Notes on a minibinder for a putative acetyltransferase

The site on this putative acetyltransferase from Pseudomonadota poses a mixed chemical problem. A helix and its neighbouring loops present small nonpolar side chains, including proline, valine and alanine, among threonines and charged groups. A binder has to cover the nonpolar surface while leaving the polar groups either a partner or access to water.

Target sequence: MTITRLNPAEPAAQILLAGLSMHLADLYGYQVDLARSTQAMQQPNVHFLGVRQDGELVGCGAVKLVEGAEAYGEIKAVFVAEAQRGRGHSRAIMQALEAHLRSVDIQLARLATGTRQPEAVALYVSLGYTPCAPFGGQQADDLTVFMQKPLGDA

Starting design, a helical minibinder of 65 residues: MRKSREEIVREALEEFLRSPLYQEVVERLERGEYSPEEAEELARALFLYLIMRVEFRLEQEEARR

Computed backbone of the complex, before any changes:
């Protein structure tokens, strides 16, 4: 298993991002515009990673660097192909994104995930994430879980 | 009027029990979608999550003072 930077526009990455969009549509009934999502992942303040198993791209994840009085990384777009789930890929992606934040001296990771994704919430709890207030102008609602994790030196 | 700690705990528990997060896990357990090991991991994580939600709500109330 290798984790490296990934071009969000390459065909294999597009398949993963489309899979994530379909998964969210199935769970919550809203549509995620793939072109807009791709453009968001291409912004200079976004670090987009792919995970490969035996040369095949099987998962991805991103972190957006947010500046301000308390800088933080917003973890986004963590997704693993269905056939590859349960193999620790999401945990490895999260750990790589957290390592990136530490390498650029950002000591706070934040994320928003849906209440219909209990396995994701369980993963984040196991990684040391705790509930927090909404951030980045997002609104509290019954479908969204906001979590954060202070990052220290490893 | 300020909420008591007991009211905050009760509200957080009620919120959790009504949440899709809890309901989804219960429904999937009833359908047999988890191995015993997966069910234990989820139960442990959700219990910890509930405790952390309670602590978060209590911290929010203290910050209003």

Every structure and outcome here is a computed view of the interface, and none comes from a measurement at the bench. Each mutant is made from the running best, initially the starting design, and compared with it.

Mutant 1. Binder phenylalanine 56 goes to proline. Phe56 sits in helix 3 and lies against target Pro131, Cys132 and Ala133. Against the running best, the prediction is far worse, and the mutation is dropped. No reliable pose emerges. Proline removes the aromatic ring and also a backbone hydrogen-bond donor, so lost packing, a disturbed helix or both may be responsible.

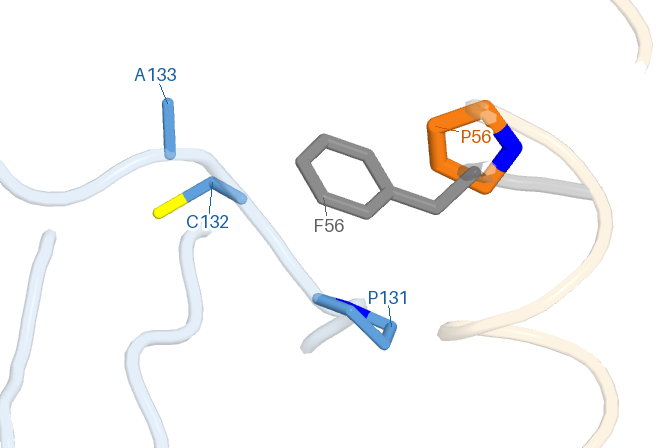
Phenylalanine 56 to proline, laid onto the earlier design's pose, with the old side chain in gray, the new one in orange and target Pro131, Cys132 and Ala133 in blue. These views use one predicted model apiece and draw its polar contacts as dashes; the text follows the consensus of the predictions, so the two can differ.

Mutant 2. Binder tyrosine 34 goes to serine. From the loop between helices 2 and 3, Tyr34 rests on target Glu119 and hydrogen-bonds to it. The predicted outcome for engagement of the target is a large loss, so tyrosine stays. The mutant cannot be placed with confidence. Serine keeps a hydroxyl but is probably too short to deliver it to the glutamate.

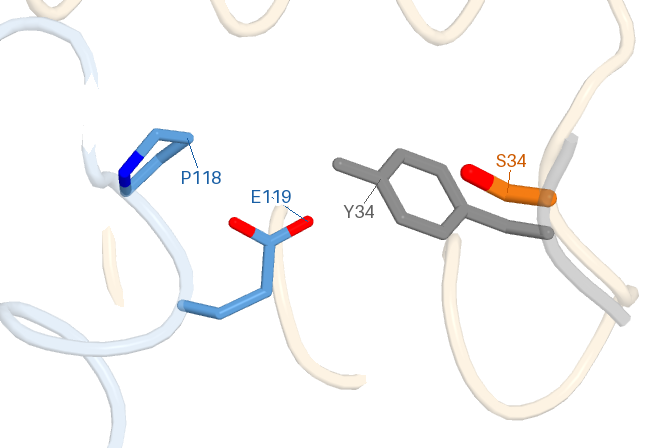
Tyrosine 34 to serine, beside target Pro118 and Glu119.

Mutant 3. Binder arginine 28, in helix 2, goes to valine. Arg28 touches target Pro118 and forms a salt bridge with Glu119. With valine in place, the binder is expected to hold the target more loosely, and the mutant is set aside. Its pose is uncertain, but a short, neutral side chain cannot pair with a carboxylate, which likely accounts for the loss.

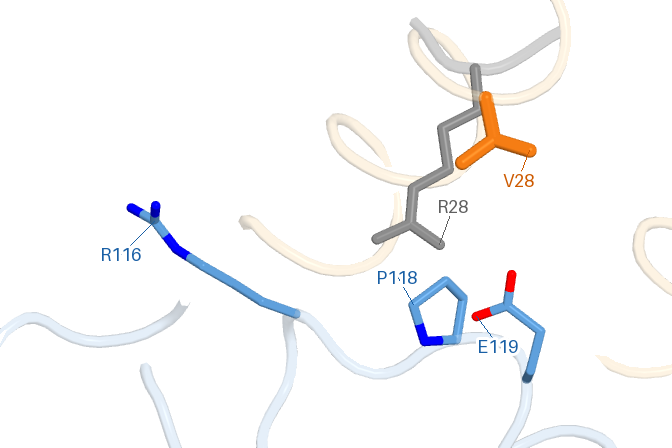
Arginine 28 to valine, with target Arg116, Pro118 and Glu119.

Mutant 4. The binder takes leucine 21 to methionine, tyrosine 34 to phenylalanine and phenylalanine 56 to tryptophan. Leu21, in helix 2, meets target Thr115, Pro118 and Val121; Tyr34 bonds to Glu119; Phe56 covers Pro131 through Ala133. Carrying these mutations, the binder is predicted to attach less firmly, and none is kept. There is no dependable pose to inspect. The missing tyrosine hydroxyl is a plausible cause, though the other changes could contribute.

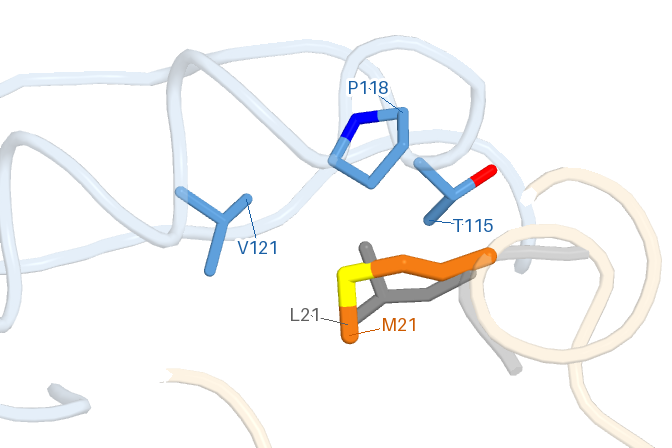
Leucine 21 to methionine, with target Thr115, Pro118 and Val121.

Mutant 5. The binder takes proline 20 to valine, tyrosine 34 to leucine and leucine 42 to proline. Pro20, in helix 2, only grazes target Thr115, Asp142 and Leu143. Tyr34 bonds to target Glu119, and Leu42, in helix 3, lies on Pro118 and Glu119. The set computes as far worse than the running best and is discarded. No clear binding arrangement appears. Both the lost hydroxyl and a proline within a helix are suspects.

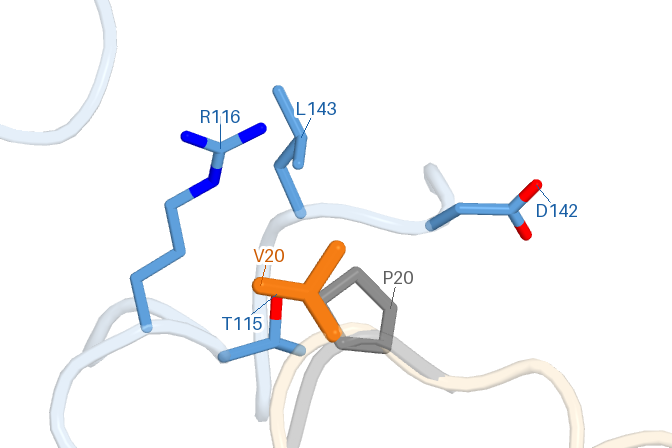
Proline 20 to valine, near target Thr115, Arg116, Asp142 and Leu143.

Mutant 6. Binder leucine 42 goes to proline alone, replacing the side chain that meets target Pro118 and Glu119. The modelled result is a large loss of engagement, and leucine stays. Again the pose is unresolved. This mutation is damaging by itself, probably because it distorts helix 3 while removing nonpolar contact.

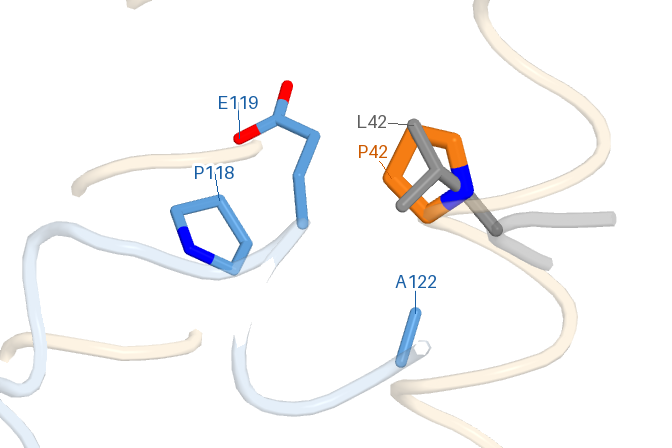
Leucine 42 to proline, with target Pro118, Glu119 and Ala122.

Mutant 7. Binder leucine 21 goes to glutamate. Leu21 nestles among target Thr115, Pro118 and Val121. Once this change is made, predicted binding is far looser, so the starting design remains the running best. No trustworthy pose is found. Burying a carboxylate among largely nonpolar neighbours would cost hydration and return little.

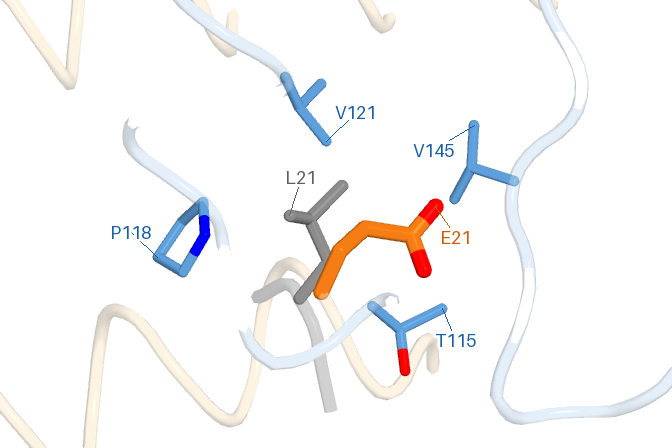
Leucine 21 to glutamate, with target Thr115, Pro118, Val121 and Val145.

Mutant 8. Binder methionine 52, in helix 3, goes to alanine. Met52 touches target Val125, Thr130 and Pro131. Carrying alanine, the binder is expected to attach more firmly, and it becomes the running best. Ala52 keeps Thr130 and Pro131 but gives up Val125, while binder Pro20 now rests on target Asp142. The smaller side chain may let the whole binder settle more comfortably against the target.

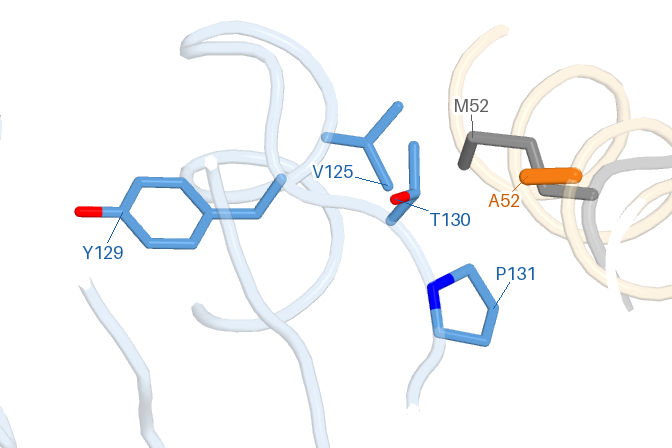
Methionine 52 to alanine, with target Val125, Tyr129, Thr130 and Pro131.

Mutant 9. Binder proline 20 goes to asparagine. In the running best, Pro20 lies against target Thr115 and Asp142. The computed comparison favors the mutant, and the mutation is carried forward. Asn20 still touches Thr115 and now hydrogen-bonds to the backbone of Asp142. Its amide offers a donor that proline lacks, which probably suits these polar loops.

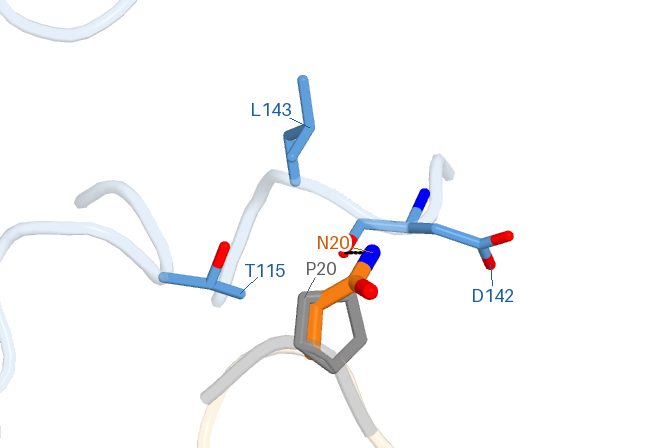
Proline 20 to asparagine, with target Thr115, Asp142 and Leu143.

Mutant 10. The binder takes glutamate 24 to lysine, tyrosine 34 to methionine and leucine 48 to glutamine. Glu24, in helix 2, touches target Arg116 and Pro118; Tyr34 bonds to Glu119; Leu48, in helix 3, meets Val125. The predicted effect on engagement is a large loss, and the set is dropped. Lys24 and Gln48 keep the same neighbours, but Met34 has no lasting contact. Binder Asn20 and Leu21 gain hydrogen bonds to target Thr115, while those from binder Asn20 to Asp142 and binder Arg28 to the Arg116 backbone disappear. Releasing Glu119 may matter, as may placing lysine beside arginine or glutamine against valine.

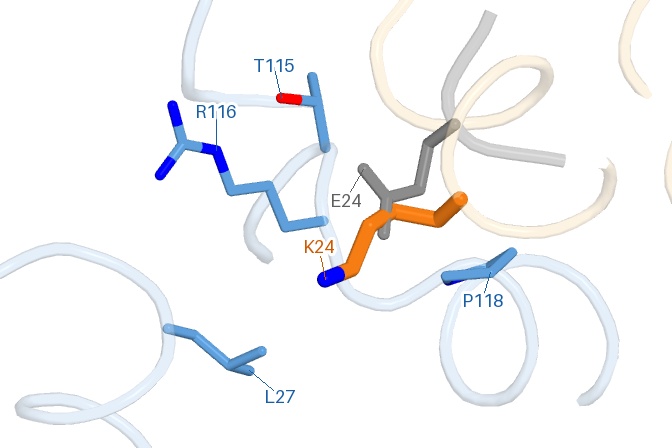
Glutamate 24 to lysine, with target Leu27, Thr115, Arg116 and Pro118.

Mutant 11. The binder takes tyrosine 34 to isoleucine, leucine 42 to glutamine and phenylalanine 56 to leucine. The old residues contact target Glu119, Pro118 and the Pro131 to Ala133 stretch, respectively. With these in place, modelled binding is looser, and the running best stands. Ile34 makes no consistent contact, Gln42 shifts to Glu119 and Ala122, and Leu56 misses Ala133. Elsewhere, binder Ser19 and Leu46 gain contacts, but Asn20 loses its hold on target Thr115 and Asp142. The cost cannot be assigned to one mutation.

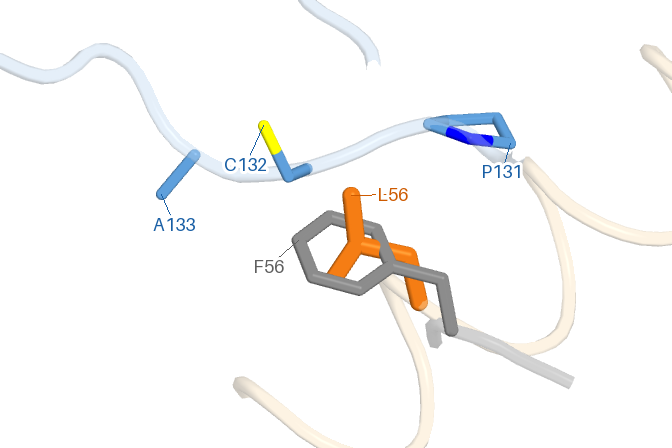
Phenylalanine 56 to leucine, beside target Pro131, Cys132 and Ala133.

Mutant 12. Binder arginine 53, in helix 3, goes to leucine. Arg53 leans on target Pro131. With leucine, the binder is predicted to attach more firmly, and this mutant is the new running best. Leu53 touches the same proline, so the contacts do not explain the gain. A neutral side chain that favors helices may simply suit a position where arginine forms no salt bridge with the target.

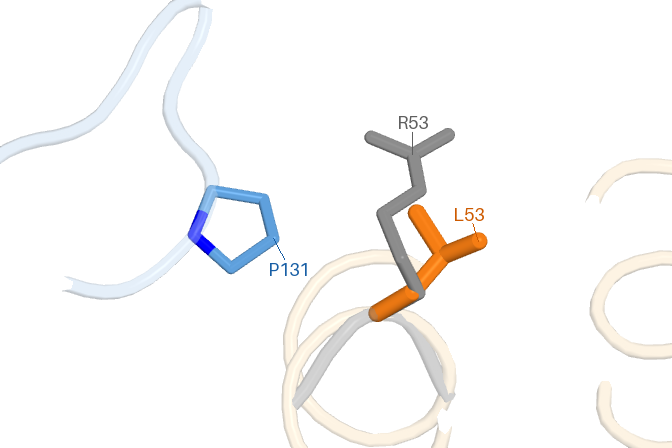
Arginine 53 to leucine, beside target Pro131.

Mutant 13. Binder leucine 21 goes to lysine. Leu21 still sits against target Thr115, Pro118 and Val121. Relative to the running best, the prediction is far worse, and leucine is retained. The mutant has no convincing pose. Since both charges fare badly here, the likely problem is burying a charge of either sign.

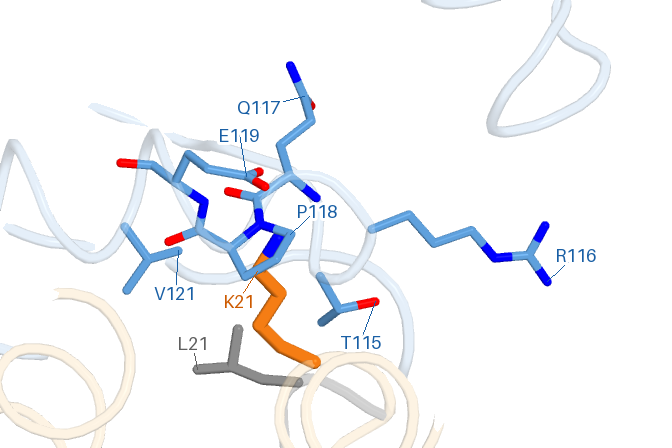
Leucine 21 to lysine, laid onto the earlier design's pose, with target Thr115 through Glu119 and Val121.

Mutant 14. The binder takes tyrosine 34 to arginine, tyrosine 49 to leucine and phenylalanine 56 to tyrosine. Tyr49, in helix 3, spans target Val125, Pro131, Val145 and Met147; Tyr34 bonds to Glu119; Phe56 covers Pro131 through Ala133. The computed outcome is a large loss of engagement, and nothing is kept. The new contacts cannot be read reliably. Leucine may be too short to bridge the patch under Tyr49, but the other mutations confound that explanation.

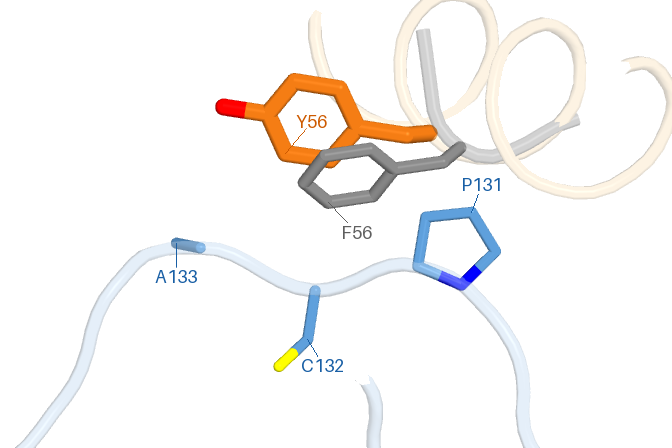
Phenylalanine 56 to tyrosine, laid onto the earlier design's pose, with target Pro131, Cys132 and Ala133.

Mutant 15. Binder tyrosine 34, the hydrogen-bond partner of target Glu119, goes to tryptophan. After this swap, the binder is expected to bind far more loosely, so tyrosine stays. Trp34 finds no stable contact with the target. Taken with the serine mutant, this suggests that neither an aromatic ring nor a hydroxyl is enough, and that tyrosine's particular reach and geometry matter.

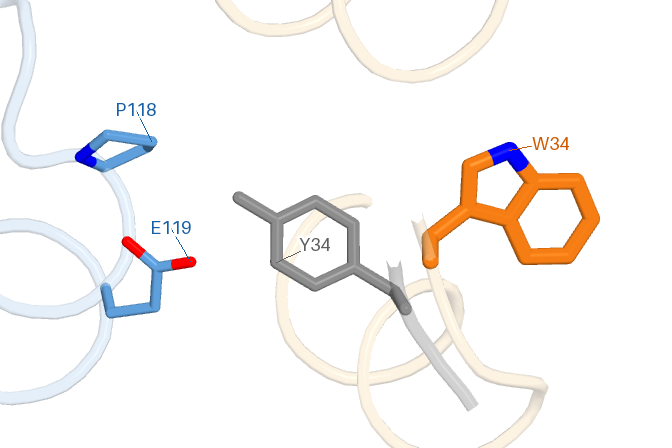
Tyrosine 34 to tryptophan, with target Pro118 and Glu119.

Mutant 16. Binder leucine 53, which rests on target Pro131, goes to isoleucine. Carrying the isomer, the binder attaches less firmly in the prediction, and leucine is kept. Ile53 still meets Pro131, and binder Asn20 and Tyr49 even add contacts with target Leu143 and Val121, respectively. The contacts therefore leave the loss unexplained. Isoleucine's branch next to the backbone may fit this helical position less well.

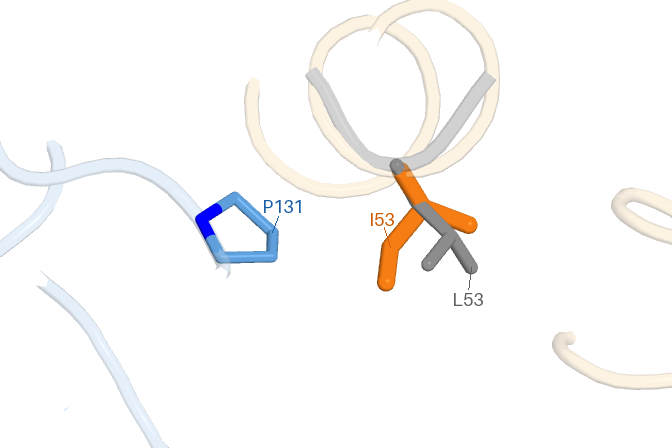
Leucine 53 to isoleucine, beside target Pro131.

Mutant 17. The binder takes isoleucine 8 to valine, glutamate 24 to valine and leucine 42 to isoleucine. Ile8, in helix 1, has no regular target contact; Glu24 touches target Arg116 and Pro118; Leu42 meets Pro118. The set computes as better than the running best and is carried forward. Val8 stays off the interface, Val24 keeps both neighbours, and Ile42 adds Glu119. Binder Asn20 moves its hydrogen bond from target Asp142 to Thr115, and binder Leu21 bonds to Thr115 backbone to backbone. Binder Arg28 lets go of Pro118 and the Arg116 backbone. A more nonpolar surround for Pro118 may help, though no mutation is isolated.

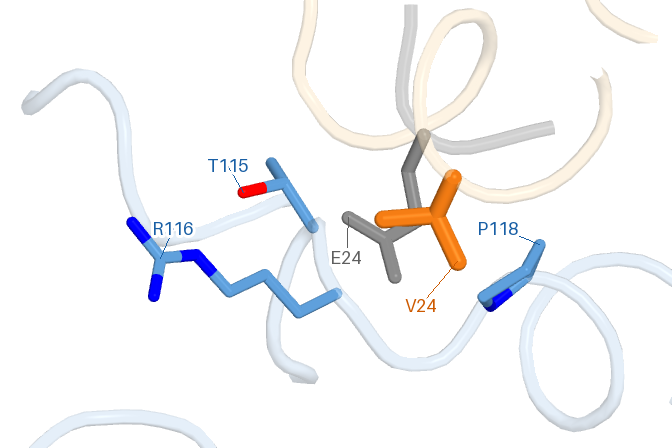
Glutamate 24 to valine, with target Thr115, Arg116 and Pro118.

Mutant 18. The binder takes arginine 28 to lysine, tyrosine 34 to glutamate and phenylalanine 56 to tyrosine. Arg28 and Tyr34 both engage target Glu119, and Phe56 lies along Pro131 through Ala133. The predicted outcome for engagement is a large loss, and the set is discarded. No pose is well supported. Repulsion between the new glutamate and Glu119 is a reasonable guess, but the other mutations may share the cost.

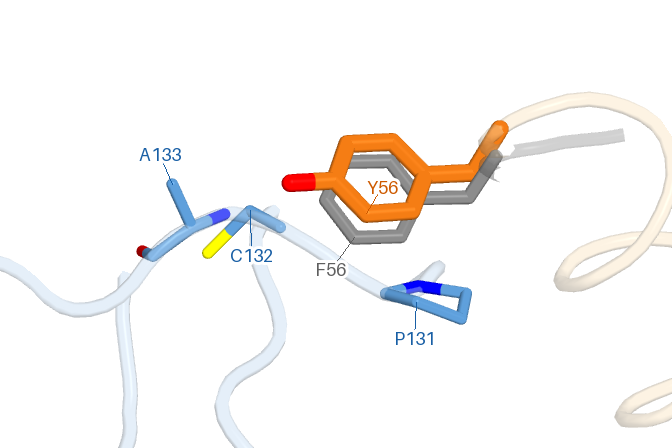
Phenylalanine 56 to tyrosine, beside target Pro131, Cys132 and Ala133.

The overall best is mutant 17, predicted to be far better than the start, with a confidently modelled interface. It carries isoleucine 8 to valine, proline 20 to asparagine, glutamate 24 to valine, leucine 42 to isoleucine, methionine 52 to alanine and arginine 53 to leucine.

Final sequence: MRKSREEVVREALEEFLRSNLYQVVVERLERGEYSPEEAEEIARALFLYLIALVEFRLEQEEARR

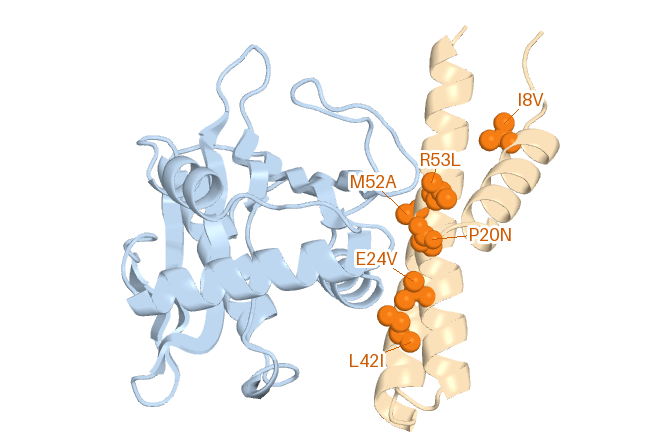
The whole final complex, with the target in pale blue, the binder in pale orange and side chains that differ from the start as orange spheres.

The predictions favor a binder that surrounds target Pro118 with nonpolar side chains, here Leu21, Val24, Val25 and Ile42, and meets the adjacent Glu119 with a salt bridge from Arg28 and a hydrogen bond from Tyr34. Every mutant that replaces Tyr34 fares worse, although only serine and tryptophan are tested alone. At binder position 20, asparagine is preferred to proline and can hydrogen-bond to either of the nearby target loops.

Along binder helix 3, Ala45 and Leu48 cover target Ala122 and Val125, Tyr49 reaches from the target's helix to Pro131, Val145 and Met147, and Phe56 lies over Pro131 through Ala133. Small alanine is favored over methionine at position 52. Leucine is favored over arginine and isoleucine at 53, although it is not among the final interface contacts. The predictions argue against a charge at binder position 21, proline at 42 or 56, and changes that deprive target Glu119 of either partner.